# A nanobody interface with a dynamin-type G domain

The target is a dynamin-type G domain-containing protein from Mesangiospermae.

Target sequence: MENLISLVNKLQRACTALGDHGEESALPTLWDSLPSIAVVGGQSSGKSSVLESVVGKDFLPRGSGIVTRRPLVLQLHRIDGDREYAEFMHVPRKRFTDFAMVRKEIADETDRQTGHGKGISSVPIHLSIFSPNVVNLTLIDLPGLTKVAVEGQPESIVQEIENMVRAFIEKPNCIILAVSPANQDLATSDAIKISREVDPKGERTFGVLTKIDLMDKGTDAVDVSSTIKC

Starting nanobody, numbered sequentially along the chain: QWQLVESGGGLVQAGGSLRLSCTASGFTVSDATMGWYRQTAGNEREWVALISSLGGTGYADSVKGRFTISRDNAKNTVYLQMNSLKPEDTAVYYCTAILQSPETGRWETYWGQGTPVTVSS

Here is the predicted structure of the unmutated complex.
């Protein structure tokens, strides 16, 4: 499906247009100079798959409904060699080499702070991933936007999620990656709507269309801004 | 030059209370995730509490129900109210700030100098 990797590859190719020449000069500097990328999407929009595609690993909890219940500030650190590991700020003594255990720890720490129900919290989980197979980049995964509270959630959760998402994406030094299923009318996309509220000119917003169940008609951002520095 | 200055540590009897303060300069505490870590002699630092920019709080299991993190935006200060203190709470307590630098866009973590707390039995 069309995902963040297709978008990132196009940005990379603009900066690495030299082929094996992506070795040079400005390309590592481009990634190091990018601000944080906040990934915004509705429930079941494919947001987690987009994030995992950027990282190249399956490390996020999966499920129906609101799976992401806390912001995840994810810092990717490219390293030499063949080591891959992760570290959480709330568990500073432990280096995670098994990414199934990273997935479990995200879920468990979410539950510790929000309970095993469907509650959310604005306290981020801070996670660093070290790998030779990533780029230097900061990603922010946010709770999925929803139009209705599900059973077991207060009705205020709709506004709580929206307020939380807005607080992260309203910051000007933040790229917004708005994820929507390709088979949805963009006029009804909550991700696009909230993005346009904080970035009405689209100067820092990129759209990603996911092919959850459909043939892809387009692979690029729906609303691409030239404010991203290359 | 972002700075965090802790205060309020000291000696207290088991069952007692202390209030730690952390005053920030160079940035606004409501723009950051603020928190407390502690370190006992010979051990690594452990997380105690966090307060998000939106005011959400989180606690380590060992302190839930006894410690409360709070924030006073007018004083640019974060507090840790520690009640029902136990000898195992004896540690140096460090204030932390986690925020995105407005100049670089990178997420950075800053630490205070630490304030010692001793809980006698």

All structures and outcomes described here are computed predictions, and none has been measured in an experiment.

## Small residues in CDR2 and CDR3

The first candidate puts glutamine in place of Ser52 in the binder's CDR2, and the modelled interaction gets much weaker. Serine hydrogen-bonds to target Ser122 and fits against both it and Val123. With glutamine, the nanobody has no reliable placement on the target, which suggests too little room for a longer side chain. The starting sequence remains the working design.

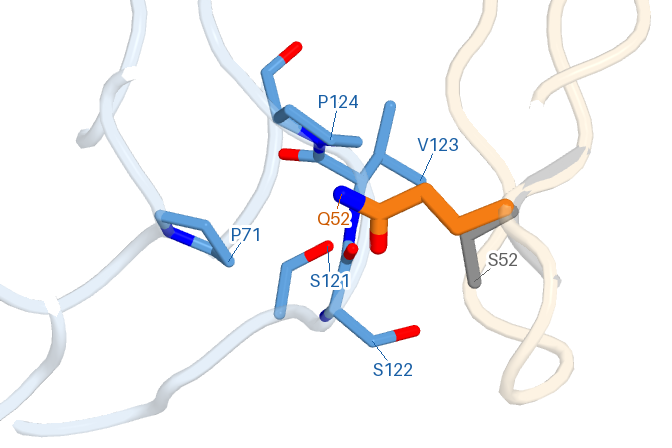
Glutamine (orange) in place of Ser52 (gray), laid onto the earlier pose, with target residues including Ser122 and Val123 in blue. These views use one predicted model apiece and draw its polar contacts as dashes; some don't hold up in repeat predictions, and the text doesn't count them.

Aspartate in place of Gly105, in CDR3, is predicted to weaken binding. It keeps glycine's backbone hydrogen bond to target Ser36, adds contact with Pro35 and bonds to Asn173. However, binder Gln100 loses its bond to the Asn173 backbone, and binder Trp107 loses its bond to Ser36 and its contact with target Thr138. These losses may outweigh the local gains, and the swap is dropped.

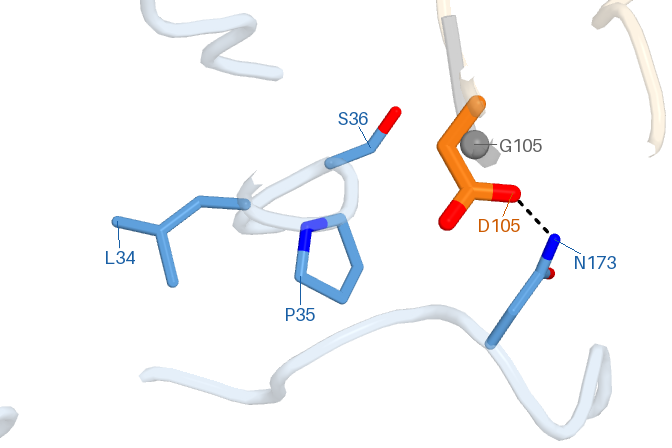
Aspartate in place of Gly105, with target Leu34, Pro35, Ser36 and Asn173.

Alanine in place of Gly105 leaves predicted binding about the same. The backbone bond to target Ser36 gives way to contacts with Pro35 and Asn173, while binder Trp107 again loses target Thr138. The exchange seems roughly even, so glycine stays.

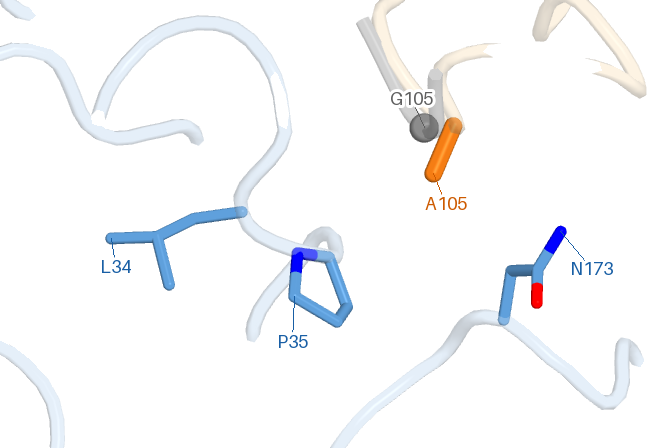
Alanine in place of Gly105, with target Leu34, Pro35 and Asn173.

## CDR2 around target Ser122

With histidine in place of Leu54, in CDR2, the modelled interaction becomes far weaker. Leucine rests against target Ser122 and the helix residues Met164 and Ala167, whereas the histidine candidate has no dependable bound arrangement. A flat, polar ring is probably a poor match for this mostly nonpolar patch.

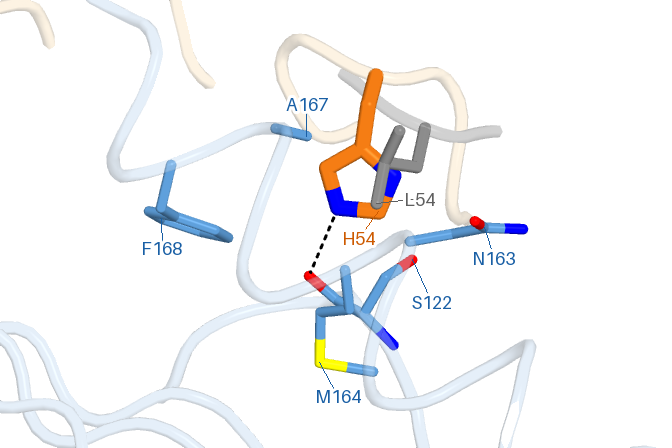
Histidine in place of Leu54, near target Ser122, Met164 and Ala167.

Phenylalanine in place of Gly56, in the same loop, is predicted to weaken binding sharply. The glycine backbone hydrogen-bonds to target Ser122, and after the swap the nanobody's position is uncertain. Glycine allows close approach and unusual backbone angles, either of which a bulky residue could prevent.

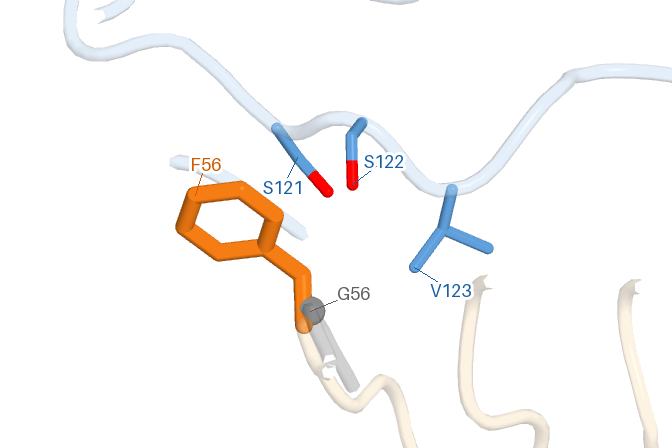
Phenylalanine in place of Gly56, with target Ser121, Ser122 and Val123.

The next candidate combines glutamate in place of Ser52 with leucine in place of Pro102, in CDR3, and the modelled interaction gets much weaker. In the working design, Ser52 engages target Ser122 and Val123, and the Pro102 backbone bonds to target Asn173. The candidate yields no trustworthy complex. The glutamine result makes position 52 a suspect, but the two swaps cannot be judged separately.

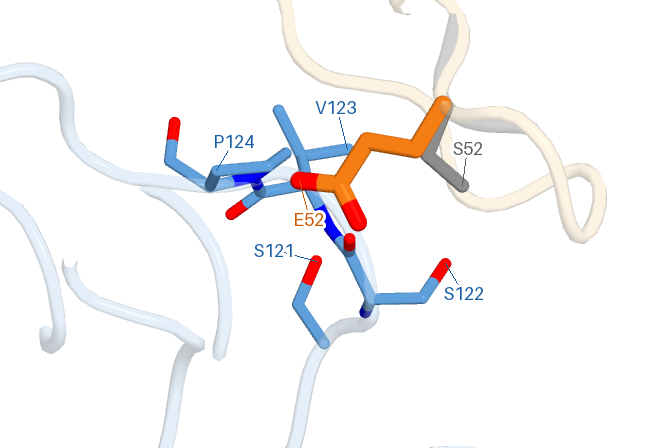
Glutamate in place of Ser52, overlaid on the earlier pose near target Ser122, Val123 and Pro124.

Arginine in place of Gly56 greatly weakens predicted binding. Where glycine offers a backbone bond to target Ser122, arginine leaves the binding mode unresolved. A flexible, charged side chain fares as poorly as an aromatic one, which points to size or backbone shape as the likely problem.

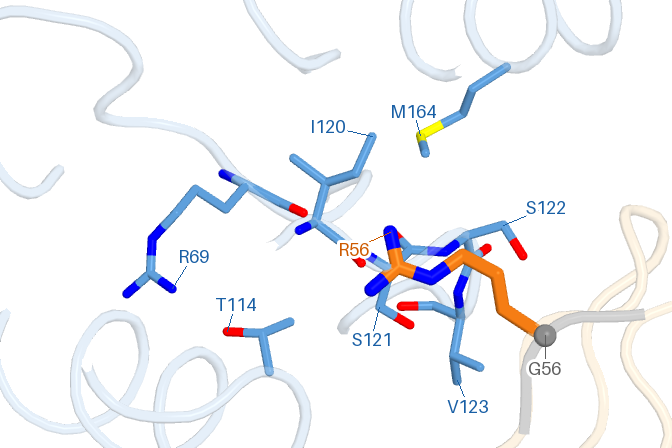
Arginine in place of Gly56, overlaid on the earlier pose near target Arg69, Ser122 and Met164.

Aspartate in place of Leu54 makes the modelled interaction much weaker. No convincing arrangement replaces leucine's contacts with target Ser122, Met164 and Ala167. Burying a charge against nonpolar groups is costly, a plausible explanation here. The working design is still the starting sequence.

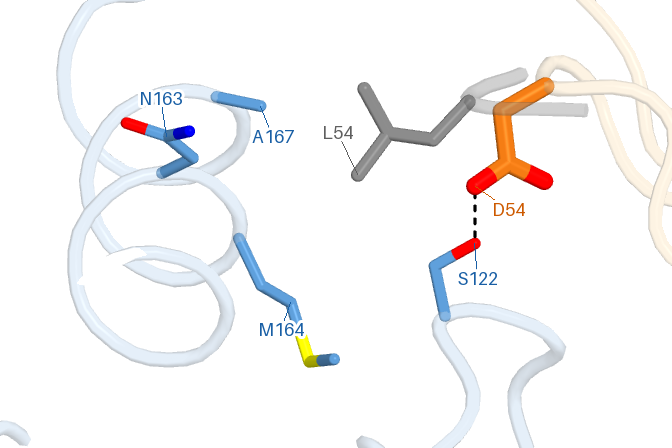
Aspartate in place of Leu54, with target Ser122, Asn163, Met164 and Ala167.

## Contacts across the three loops

Serine in place of Thr33, in CDR1, together with tyrosine in place of Glu103, in CDR3, is predicted to strengthen binding. Before and after, position 33 only grazes target Pro124 and His126, and position 103 only brushes target Asn173. Binder Trp107 even loses its backbone bond to target Gln75. The contacts do not explain the gain, and neither swap can take the credit alone. Both enter the working design.

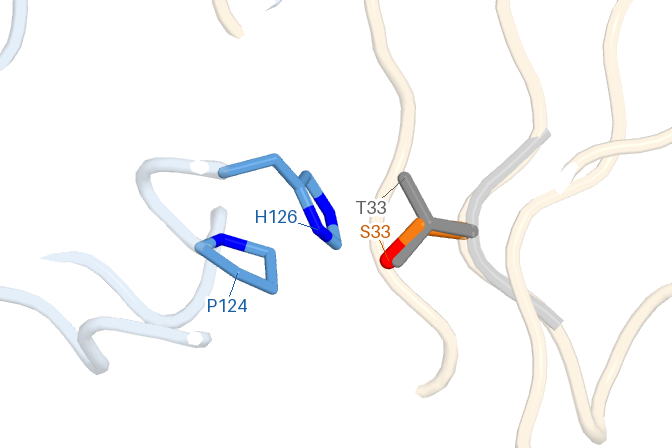
Serine in place of Thr33, with target Pro124 and His126.

With threonine in place of Ser52, the modelled interaction is far weaker than in the new working design. Threonine retains a hydroxyl like the one that bonds to target Ser122, yet the nanobody cannot be placed with any certainty. Even one extra methyl group appears to be too much beside target Ser122 and Val123.

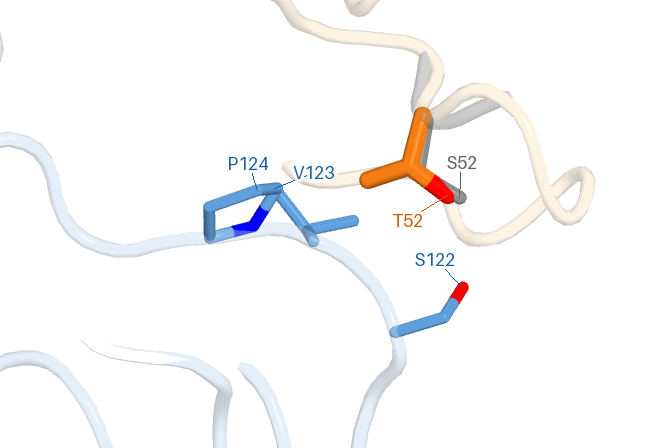
Threonine in place of Ser52, overlaid on the earlier pose with target Ser122, Val123 and Pro124.

Isoleucine in place of Leu54 is predicted to weaken binding by a wide margin. It touches the same target residues as leucine: Ser122, Met164 and Ala167. Elsewhere, binder Ser52 loses its packing against Ser122, and binder Arg45 comes close to target Arg93, another positive charge. Branching nearer the backbone may shift how the nanobody sits, so nonpolar character alone seems insufficient.

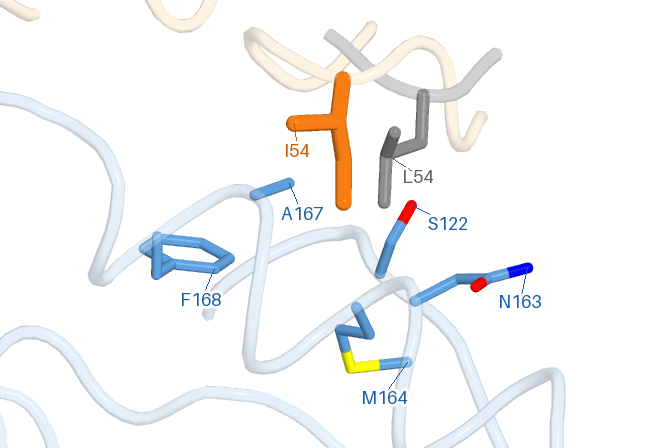
Isoleucine in place of Leu54, near target Ser122, Met164 and Ala167.

Serine in place of Gly105 leaves the modelled interaction essentially unchanged. Glycine's backbone bonding to target Ser36 is traded for contact with Pro35. As with alanine, a small neutral residue seems tolerated without offering an advantage, and the working design keeps glycine.

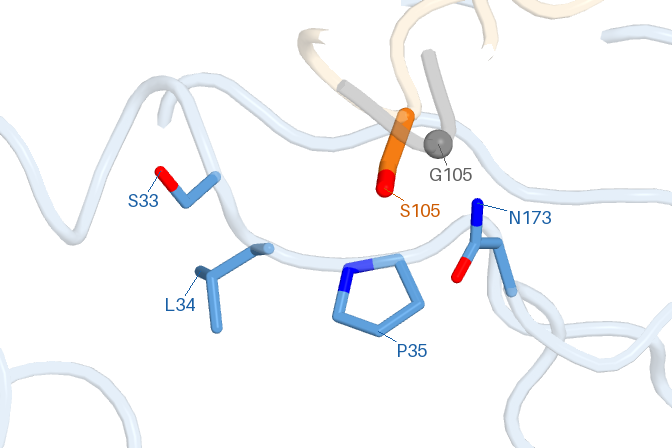
Serine in place of Gly105, with target Ser33, Leu34, Pro35 and Asn173.

## The CDR1 edge

Glycine in place of Ala32 makes the modelled interaction stronger. Neither residue keeps up a contact with the target, so the effect is presumably indirect, perhaps through the shape of CDR1. Binder Trp107 regains the contact with target His126 seen in the starting design, while binder Gly105 loses a bond to the backbone of target Ser36. The swap is carried forward.

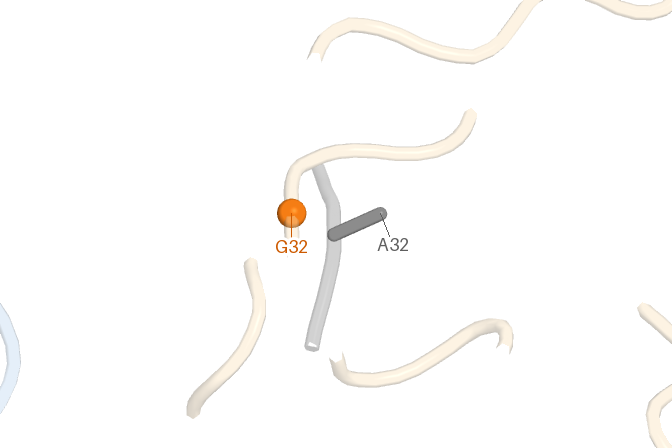
Glycine in place of Ala32, with no target residue near enough to draw.

Isoleucine in place of the binder's Ser33 is predicted to weaken binding severely. Serine makes only light contact with target Pro124 and His126, but with isoleucine no reliable complex emerges. Since serine and threonine are both accommodated, the position may need a small side chain, a hydroxyl, or both.

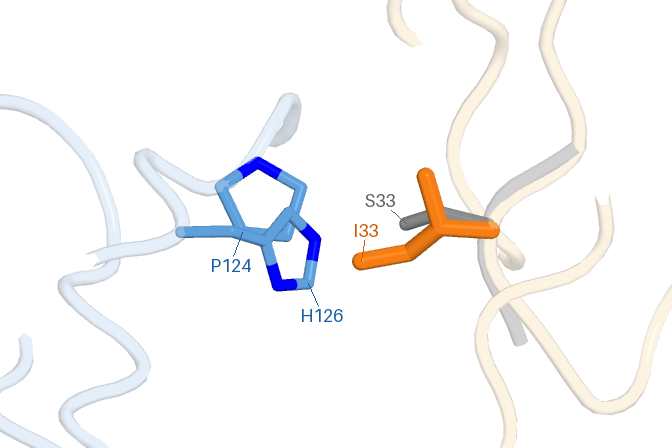
Isoleucine in place of binder Ser33, overlaid on the earlier pose with target Pro124 and His126.

## The target's strands and neighbouring helix

With tyrosine in place of Trp107, in CDR3, the modelled interaction gets stronger. Tyrosine keeps tryptophan's contacts with the target strand residues Val73, His126, Thr138 and Ile140. It gives up target Phe168 and the bond to Ser36, and its backbone bonds to Gln75. Nearby, binder Gly105 gains a backbone bond to target Thr138 and binder Arg106 bonds to target His77, although binder Gln100 loses its bond to target Asn173. The smaller ring may let the loop settle better along the strands. Tyr107 joins the working design.

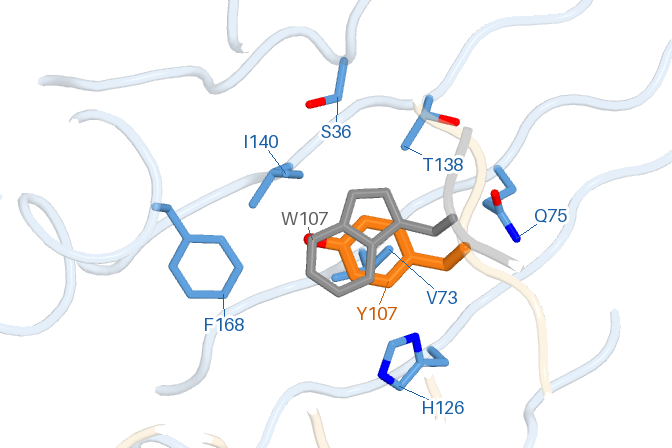
Tyrosine in place of Trp107, near target Val73, Gln75, His126, Thr138 and Ile140.

Tryptophan in place of Leu54 is predicted to weaken binding greatly. The ring still meets target Ser122 and Ala167 and reaches Phe168, but it loses Met164. Taken with histidine, aspartate and isoleucine, this suggests a patch that selects for leucine's shape as well as its chemistry. Leucine stays.

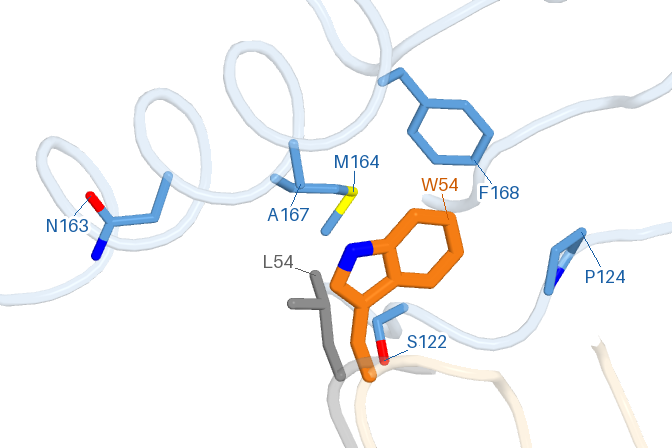
Tryptophan in place of Leu54, near target Ser122, Met164, Ala167 and Phe168.

## The interface as a whole

The best design overall carries Gly32, Ser33, Tyr103 and Tyr107. Its interface is modelled with confidence, and its predicted binding is much stronger than that of the start.

Final sequence: QWQLVESGGGLVQAGGSLRLSCTASGFTVSDGSMGWYRQTAGNEREWVALISSLGGTGYADSVKGRFTISRDNAKNTVYLQMNSLKPEDTAVYYCTAILQSPYTGRYETYWGQGTPVTVSS

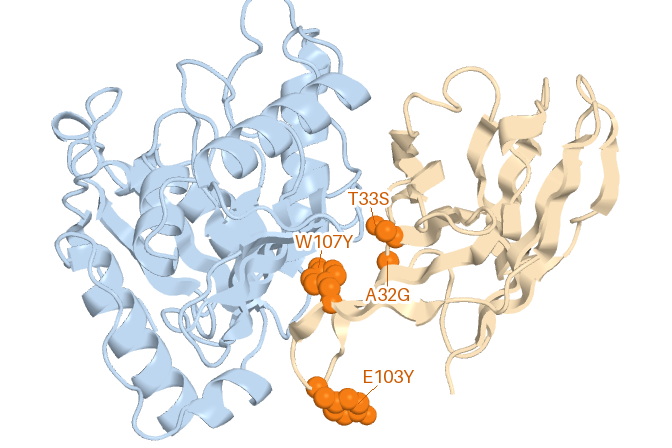
The final complex, with the target pale blue, the binder pale orange and the side chains that differ from the start as orange spheres.

The predictions favor a closely fitted CDR2: a small hydroxyl side chain at Ser52 and glycine at 56, both bonding to target Ser122, and Leu54 against target Met164 and Ala167. In CDR3 they favor tyrosine over tryptophan at 107, lying across the target's strands and supported by hydrogen bonds from Gly105 and Arg106. In CDR1 they favor the small residues Gly32 and Ser33, though the latter's benefit is seen only together with Tyr103.

Other binder residues complete the modelled interface without being varied. Tyr37, Trp47, Ile98 and Thr109 meet the target's Met89–His90 loop, Leu50 lies against target Val123, Gln100 bonds to target Ser36, and Tyr59 and Lys64 bond to target Gln113 and Arg112, respectively.

The predictions argue against enlarging binder positions 52 or 56, replacing Leu54 even with its isomer, and placing isoleucine at 33 or aspartate at 105, where small neutral residues are the better fit.